# Nanobody substitutions against a Butyricicoccus C_GCAxxG_C_C family protein

A lone helical tyrosine was the landmark of this site on a C_GCAxxG_C_C family protein from Butyricicoccus. Around it lay the faces of two helices and a loop rich in serine and glycine.

Target sequence: MLKERATEYYNNGYNCAETIIRAANDEYRLGLTEEAMKLCGGFGGGMGCGKACGALCGGISAISAKLIDTKAHETPELRADCTRLVAAFNRILGDTECKNLKAKYYSGSGCLETVLLGCEALESVME

Starting nanobody (VHH): EVQLVESGGGLVQAGGSLRLSCVASGITIEDYSTAWYRQPPGNERDWVATIVSRFKVYADSVKGRFTVSRDNAKNTLYLQMNSLEPEDTATYYCWDFFNQIWGQGTLVTVSS

The two are predicted to dock like this:
Amino acid sequence: MLKERATEYYNNGYNCAETIIRAANDEYRLGLTEEAMKLCGGFGGGMGCGKACGALCGGISAISAKLIDTKAHETPELRADCTRLVAAFNRILGDTECKNLKAKYYSGSGCLETVLLGCEALESVME
Amino acid sequence: EVQLVESGGGLVQAGGSLRLSCVASGITIEDYSTAWYRQPPGNERDWVATIVSRFKVYADSVKGRFTVSRDNAKNTLYLQMNSLEPEDTATYYCWDFFNQIWGQGTLVTVSS
């Protein structure tokens, strides 16, 4: 289950982007290597500046890994699925920006609530 | 100072039930991610359940048998353990994510 996997990763010290891509890799059998998943680490903290949510960026990375065979531009369903994920984030979480989401959900759990809501959004796309 | 104190452990026969309690001080449990872990004899500490906001999340091995909950007025986290099996024998720990603090643990022994 995606939320259970994400909980374990986040509690083990991974940031929100790392948590999502690792949990998705396990859940959806994306075949990502450790080196590939490291690429998501920099998306934490809204790319270090409170912008795009790291959990959202991790989800975008998961969609890319699932759908792209060779080139993003030659993957016609990619844009639609990424757009659906952003829409799901807005519907379920109310925003896509890290600073705004922290204002809503950050607590003594860190960003775990945002991560779990992000799991619900990603599940709605990855079916 | 943050403290977590577990209680409610003991000896129980397989198929039985126990309720563990974790009383917190120095944090408001409603606002924090708290979790139950367990350490079977001679093994590593394993995640059991987490409660955060409206989410209750369980390890596969306990899903359907264990329920995590909290009483905000008492600042207490609970673990209701039903249909206990000998494999559930472990020291059970309460853990606070933010402060990285463990309780002292409470021993649960499930006999055949």

Structures and binding changes all came from a prediction model, and nothing was measured at the bench. Numbering is sequential along each chain, without an antibody numbering scheme. Each design was built on and compared with the baseline, meaning the best design up to that point.

## CDR3 at the target's Y10 and N11

F97Q, in the binder's CDR3, gave a poorer predicted binder. F97 had rested against the target's Y10, N11 and S109, whereas glutamine kept only Y10. A flexible amide probably could not cover the same area as a flat ring.

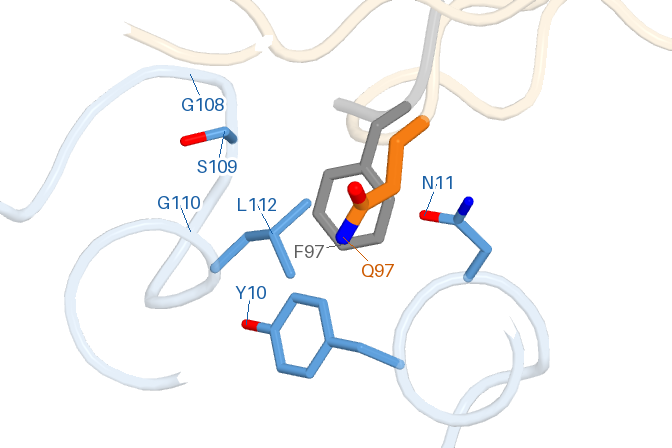
F97Q near the target's Y10, N11 and S109, with the old side chain in gray, the new one in orange and target residues in blue. Throughout, dashed lines are the polar contacts of just the one model drawn; the description keeps to bonds found in a majority of the models.

W95L, also in CDR3, ranked far worse. The tryptophan had lain against the target's N11, and with leucine the model could not place the nanobody reliably. The broad indole may have supplied surface or support that leucine lacked.

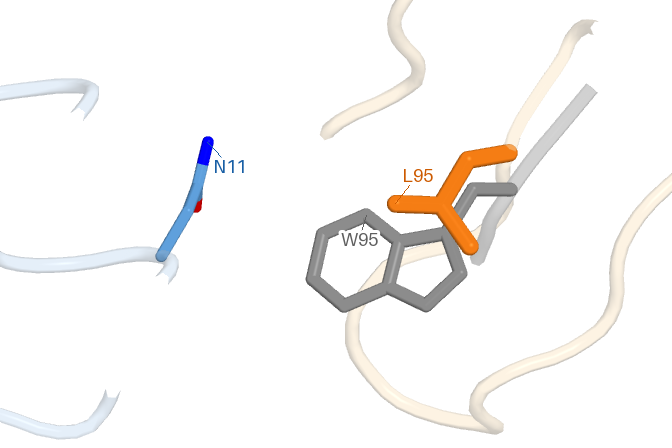
W95L beside the target's N11.

F97T was far inferior by the score. The ring's contacts with the target's Y10, N11 and S109 gave way to an uncertain binding pose, perhaps because threonine was too short to bridge helix and loop.

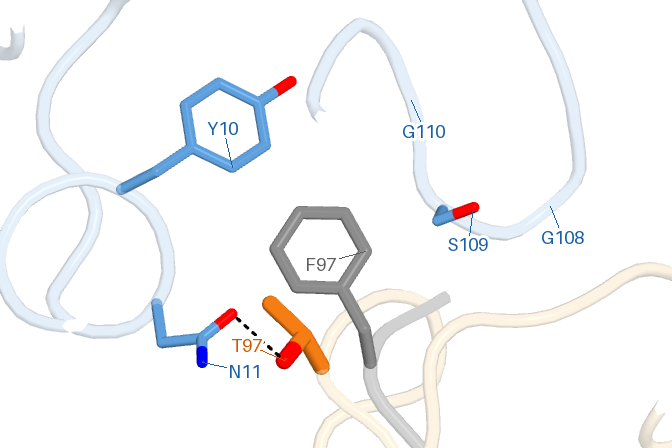
F97T with the target's Y10, N11 and S109.

## CDR1 and CDR2 at the target's loop and glutamates

D31Y, in CDR1, ranked about level with the baseline. Both residues made a backbone-to-backbone hydrogen bond with the target's G108, an interaction that needs no particular side chain.

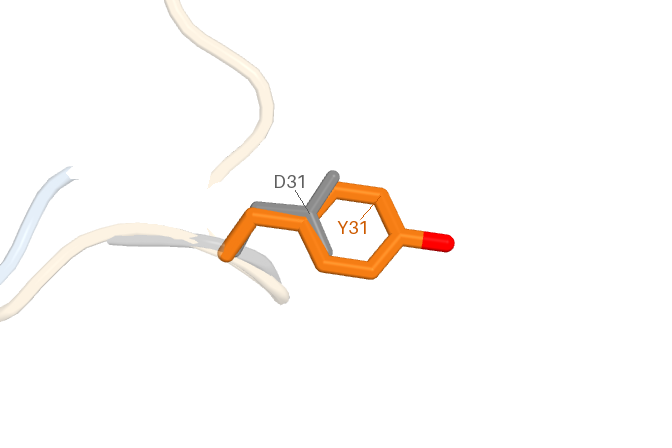
D31Y, with no target residue close enough to be drawn.

S53K, in CDR2, produced a better predicted binder and became the baseline. Serine had touched and hydrogen-bonded to the target's E113; lysine kept the contact without the bond. Elsewhere, the binder's D31 gained a backbone hydrogen bond to the target's S107. A positive charge near a glutamate plausibly helped, although no salt bridge appeared.

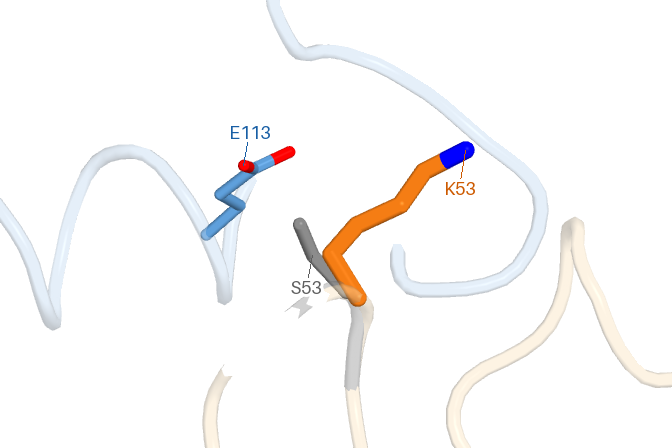
S53K next to the target's E113.

## The binder's positions 97, 54 and 33

F97Q, repeated on the K53 baseline, again ranked worse. As before, glutamine held on to the target's Y10 but lost N11 and S109.

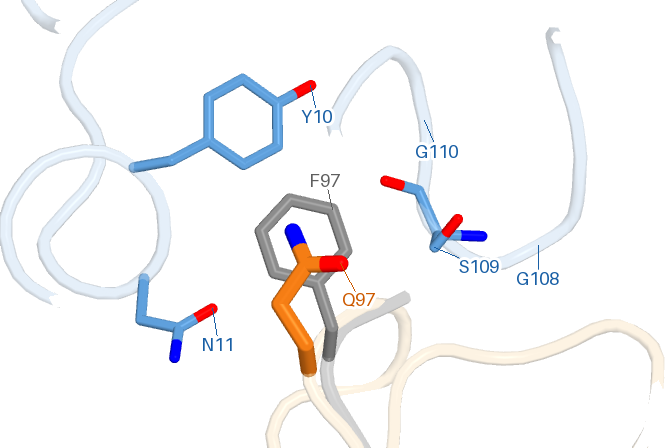
F97Q in the K53 background, near the target's Y10, N11 and S109.

The CDR2 substitution R54Y was inferior by the score. Arginine had formed a salt bridge with the target's E120, while the neutral tyrosine found no lasting partner. Losing that charge pair was the likely cost.

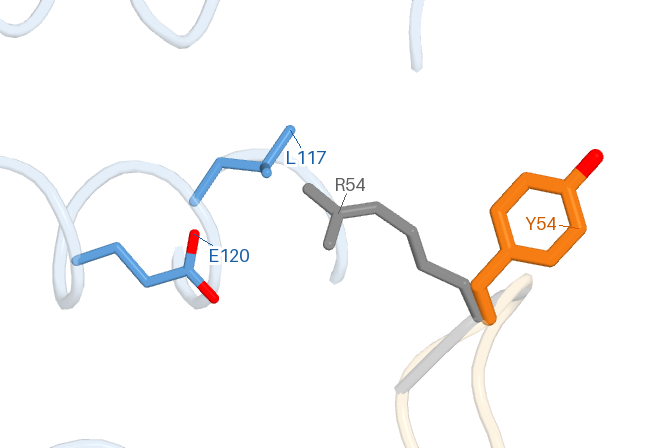
R54Y with the target's L117 and E120.

Combining S33A in CDR1 with F97Q made a much poorer predicted binder. Alanine still touched the target's S109, as serine had, and Q97 again reached only Y10. F97Q alone had cost less on this baseline, suggesting that S33A added to the damage, though the contacts did not show how.

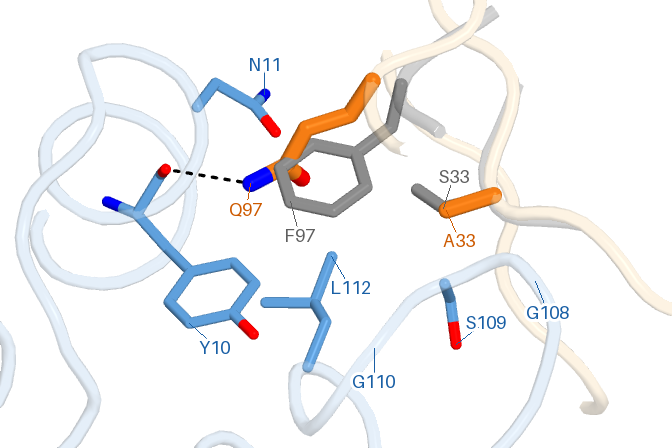
S33A and F97Q near the target's Y10, N11 and S109.

## CDR2 and its neighbors across the target's helices

T34L in CDR1 together with T50Q in CDR2 ranked far better, and both were carried forward. Neither residue at position 34 made a persistent target contact. Q50 kept threonine's contact with the target's T7 and added a hydrogen bond to N11, which suits a longer side chain whose amide can both donate and accept.

The binder's framework Y37 also gained a hydrogen bond to N11, and its V52 picked up the target's E113 and L116, while the D31 bond to S107 disappeared. The bonds to N11 were an attractive explanation, but the gain could not be assigned to either substitution alone.

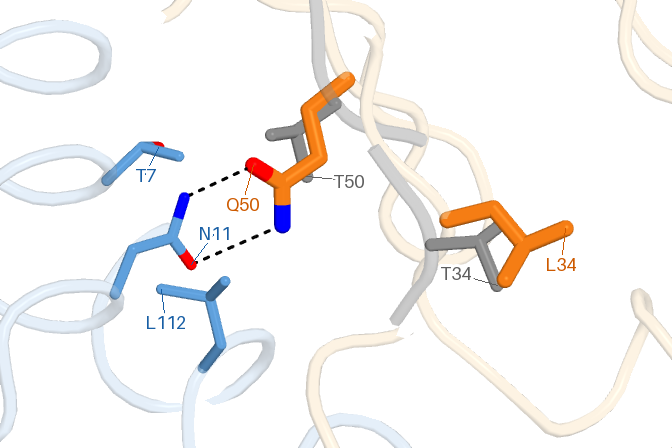
T34L and T50Q with the target's T7, N11 and L112.

F55E in CDR2 together with F98Y in CDR3 ranked far worse. F55 had nestled among the target's K3, L116, L117 and E120, and F98 had lain against G108; afterward, no dependable pose emerged. A carboxylate facing two leucines and a glutamate looked unfavorable, but F98Y may also have contributed.

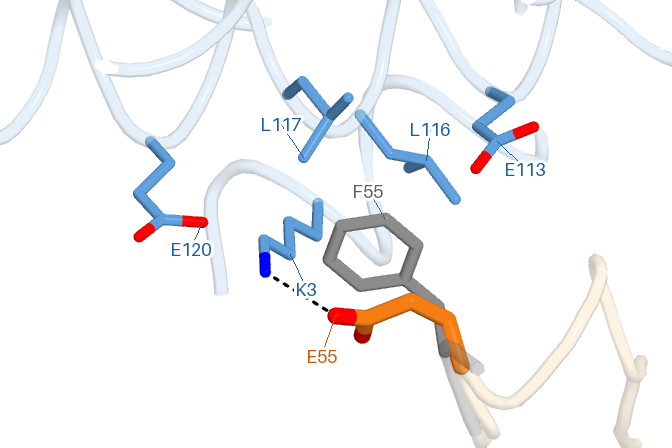
F55E among the target's K3, L116, L117 and E120.

V57L, in CDR2, was superior by the score and joined the baseline. Valine in the preceding baseline had touched the target's E4 and T7. Leucine also reached K3 and L116, so its extra length seemed to fill space between the helices. The binder's Q50 lost its contact with T7.

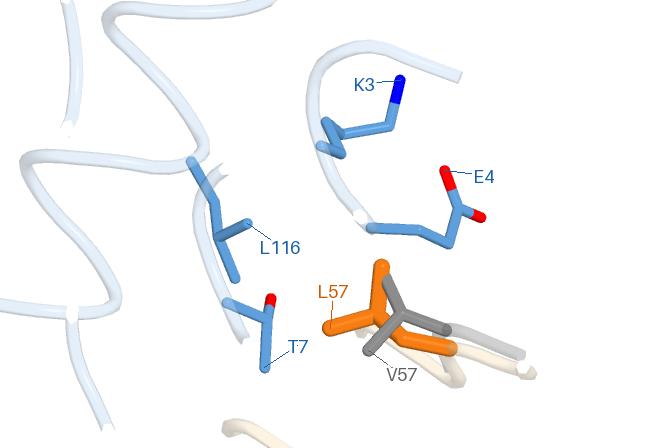
V57L against the target's K3, E4, T7 and L116.

## Around the target's N11 and its S107–G110 loop

With F97I, the design was a poorer predicted binder. Isoleucine retained the target's Y10 and N11 but lost S109, although the binder's S33 gained a backbone hydrogen bond to that serine. Hydrophobicity alone apparently could not replace the ring.

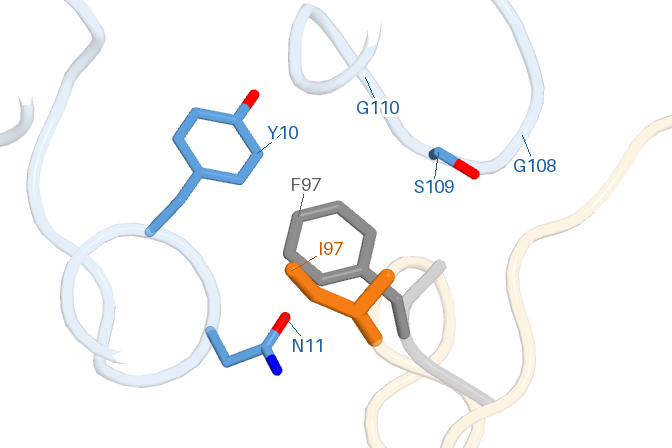
F97I near the target's Y10, N11 and S109.

D31G left the ranking essentially unchanged. The backbone hydrogen bond to the target's G108 survived even with the side chain removed.

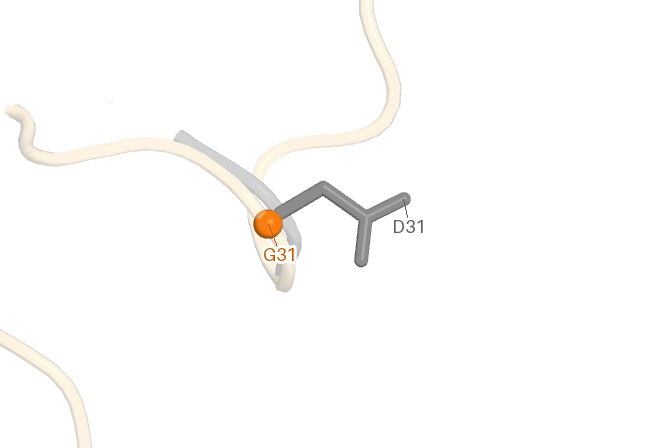
D31G, with no target residue near enough to show.

F97Y was on a par with the baseline by the score, so phenylalanine stayed. Tyrosine preserved the contacts with the target's Y10, N11 and S109 and added a hydrogen bond to Y10, while the binder's Q50 regained T7. The ring seemed to be what counted, and the added bond brought no clear benefit.

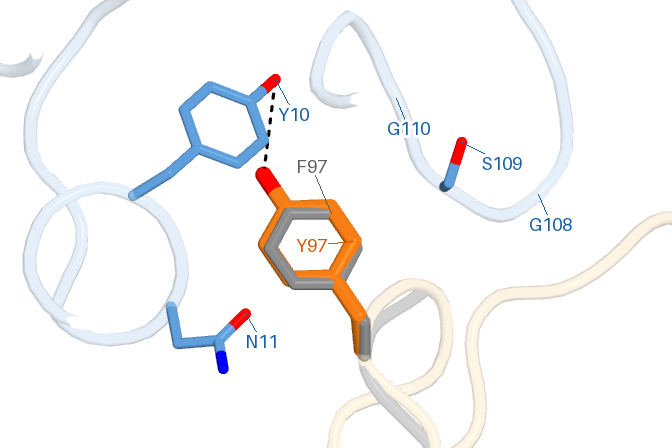
F97Y with the target's Y10, N11 and S109.

S33A plus the reversion Q50T was far inferior by the score. Alanine still met the target's S109, but T50 touched T7 in place of bonding to N11. The binder's Y37 also lost its bond to N11 and L57 lost T7, while D31 recovered its backbone bond to S107. This fitted a role for the N11 bonds, though S33A, already under suspicion, could have shared the blame.

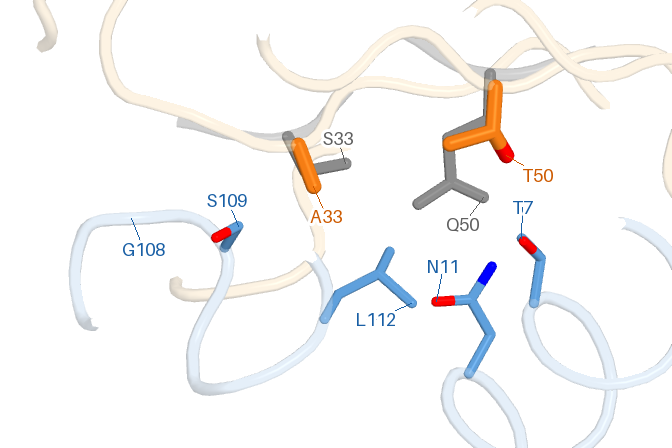
S33A and Q50T with the target's T7, N11 and S109.

D31S ranked much the same as the baseline. Like aspartate, tyrosine and glycine before it, serine bonded to the target's G108 through the backbone.

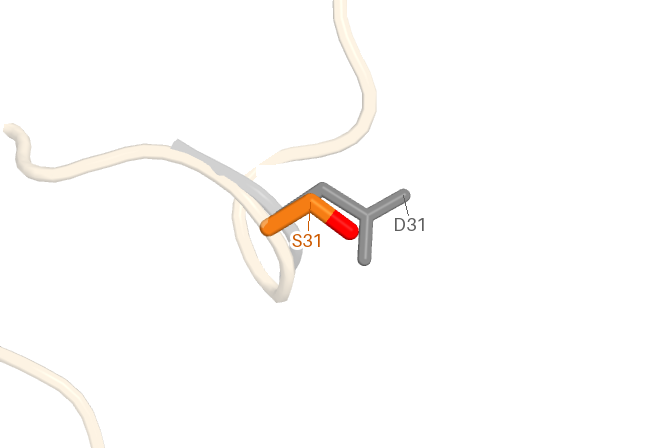
D31S, with no target residue within drawing range.

S33Y gave a much poorer predicted binder. Tyrosine kept serine's contact with the target's S109, added a backbone hydrogen bond there and reached S107, but the binder's Y37 lost its bond to N11. The bulky ring may have nudged the nanobody out of position. Since the smaller alanine also seemed costly, serine's size and hydroxyl may both have mattered.

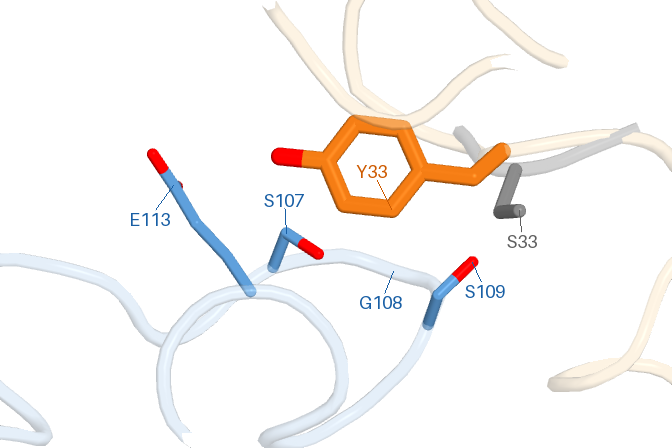
S33Y beside the target's S107, G108 and S109.

## The whole interface

The best design carried T34L, T50Q, S53K and V57L. It ranked far better than the starting nanobody, and its interface was predicted with confidence.

Final sequence: EVQLVESGGGLVQAGGSLRLSCVASGITIEDYSLAWYRQPPGNERDWVAQIVKRFKLYADSVKGRFTVSRDNAKNTLYLQMNSLEPEDTATYYCWDFFNQIWGQGTLVTVSS

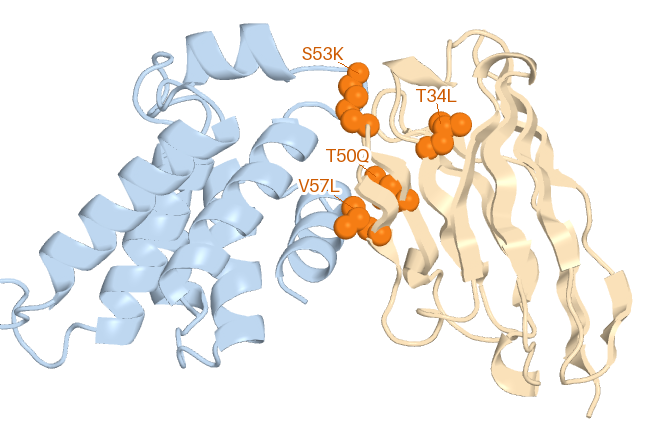
The final complex, with the target in pale blue, the binder in pale orange and side chains that differ from the start as orange spheres.

Around the target's Y10 and N11, the predictions favored aromatic rings, with tryptophan at binder position 95 and phenylalanine or tyrosine at 97. They also favored designs in which the binder's Q50 and Y37 hydrogen-bonded to N11, although Q50 was never separated from accompanying substitutions and L34's role remained open.

Across the helices, the preferred arrangement was hydrophobic: the binder's F55 against the target's L116 and L117, and L57 spanning K3, E4, T7 and L116. The framework's W47 and K63 met the target's E4 but were never varied. Near the target's E113 and E120, the predictions favored the binder's positively charged K53 and R54, though the R54 salt bridge was not a feature of the final model.

At the target's loop, serine was favored at binder position 33, while 31 worked through its backbone and tolerated every replacement tried. The predictions argued against non-aromatic residues at 97, leucine at 95, tyrosine at 33 or 54, probably alanine at 33, and the combination of F55E with F98Y.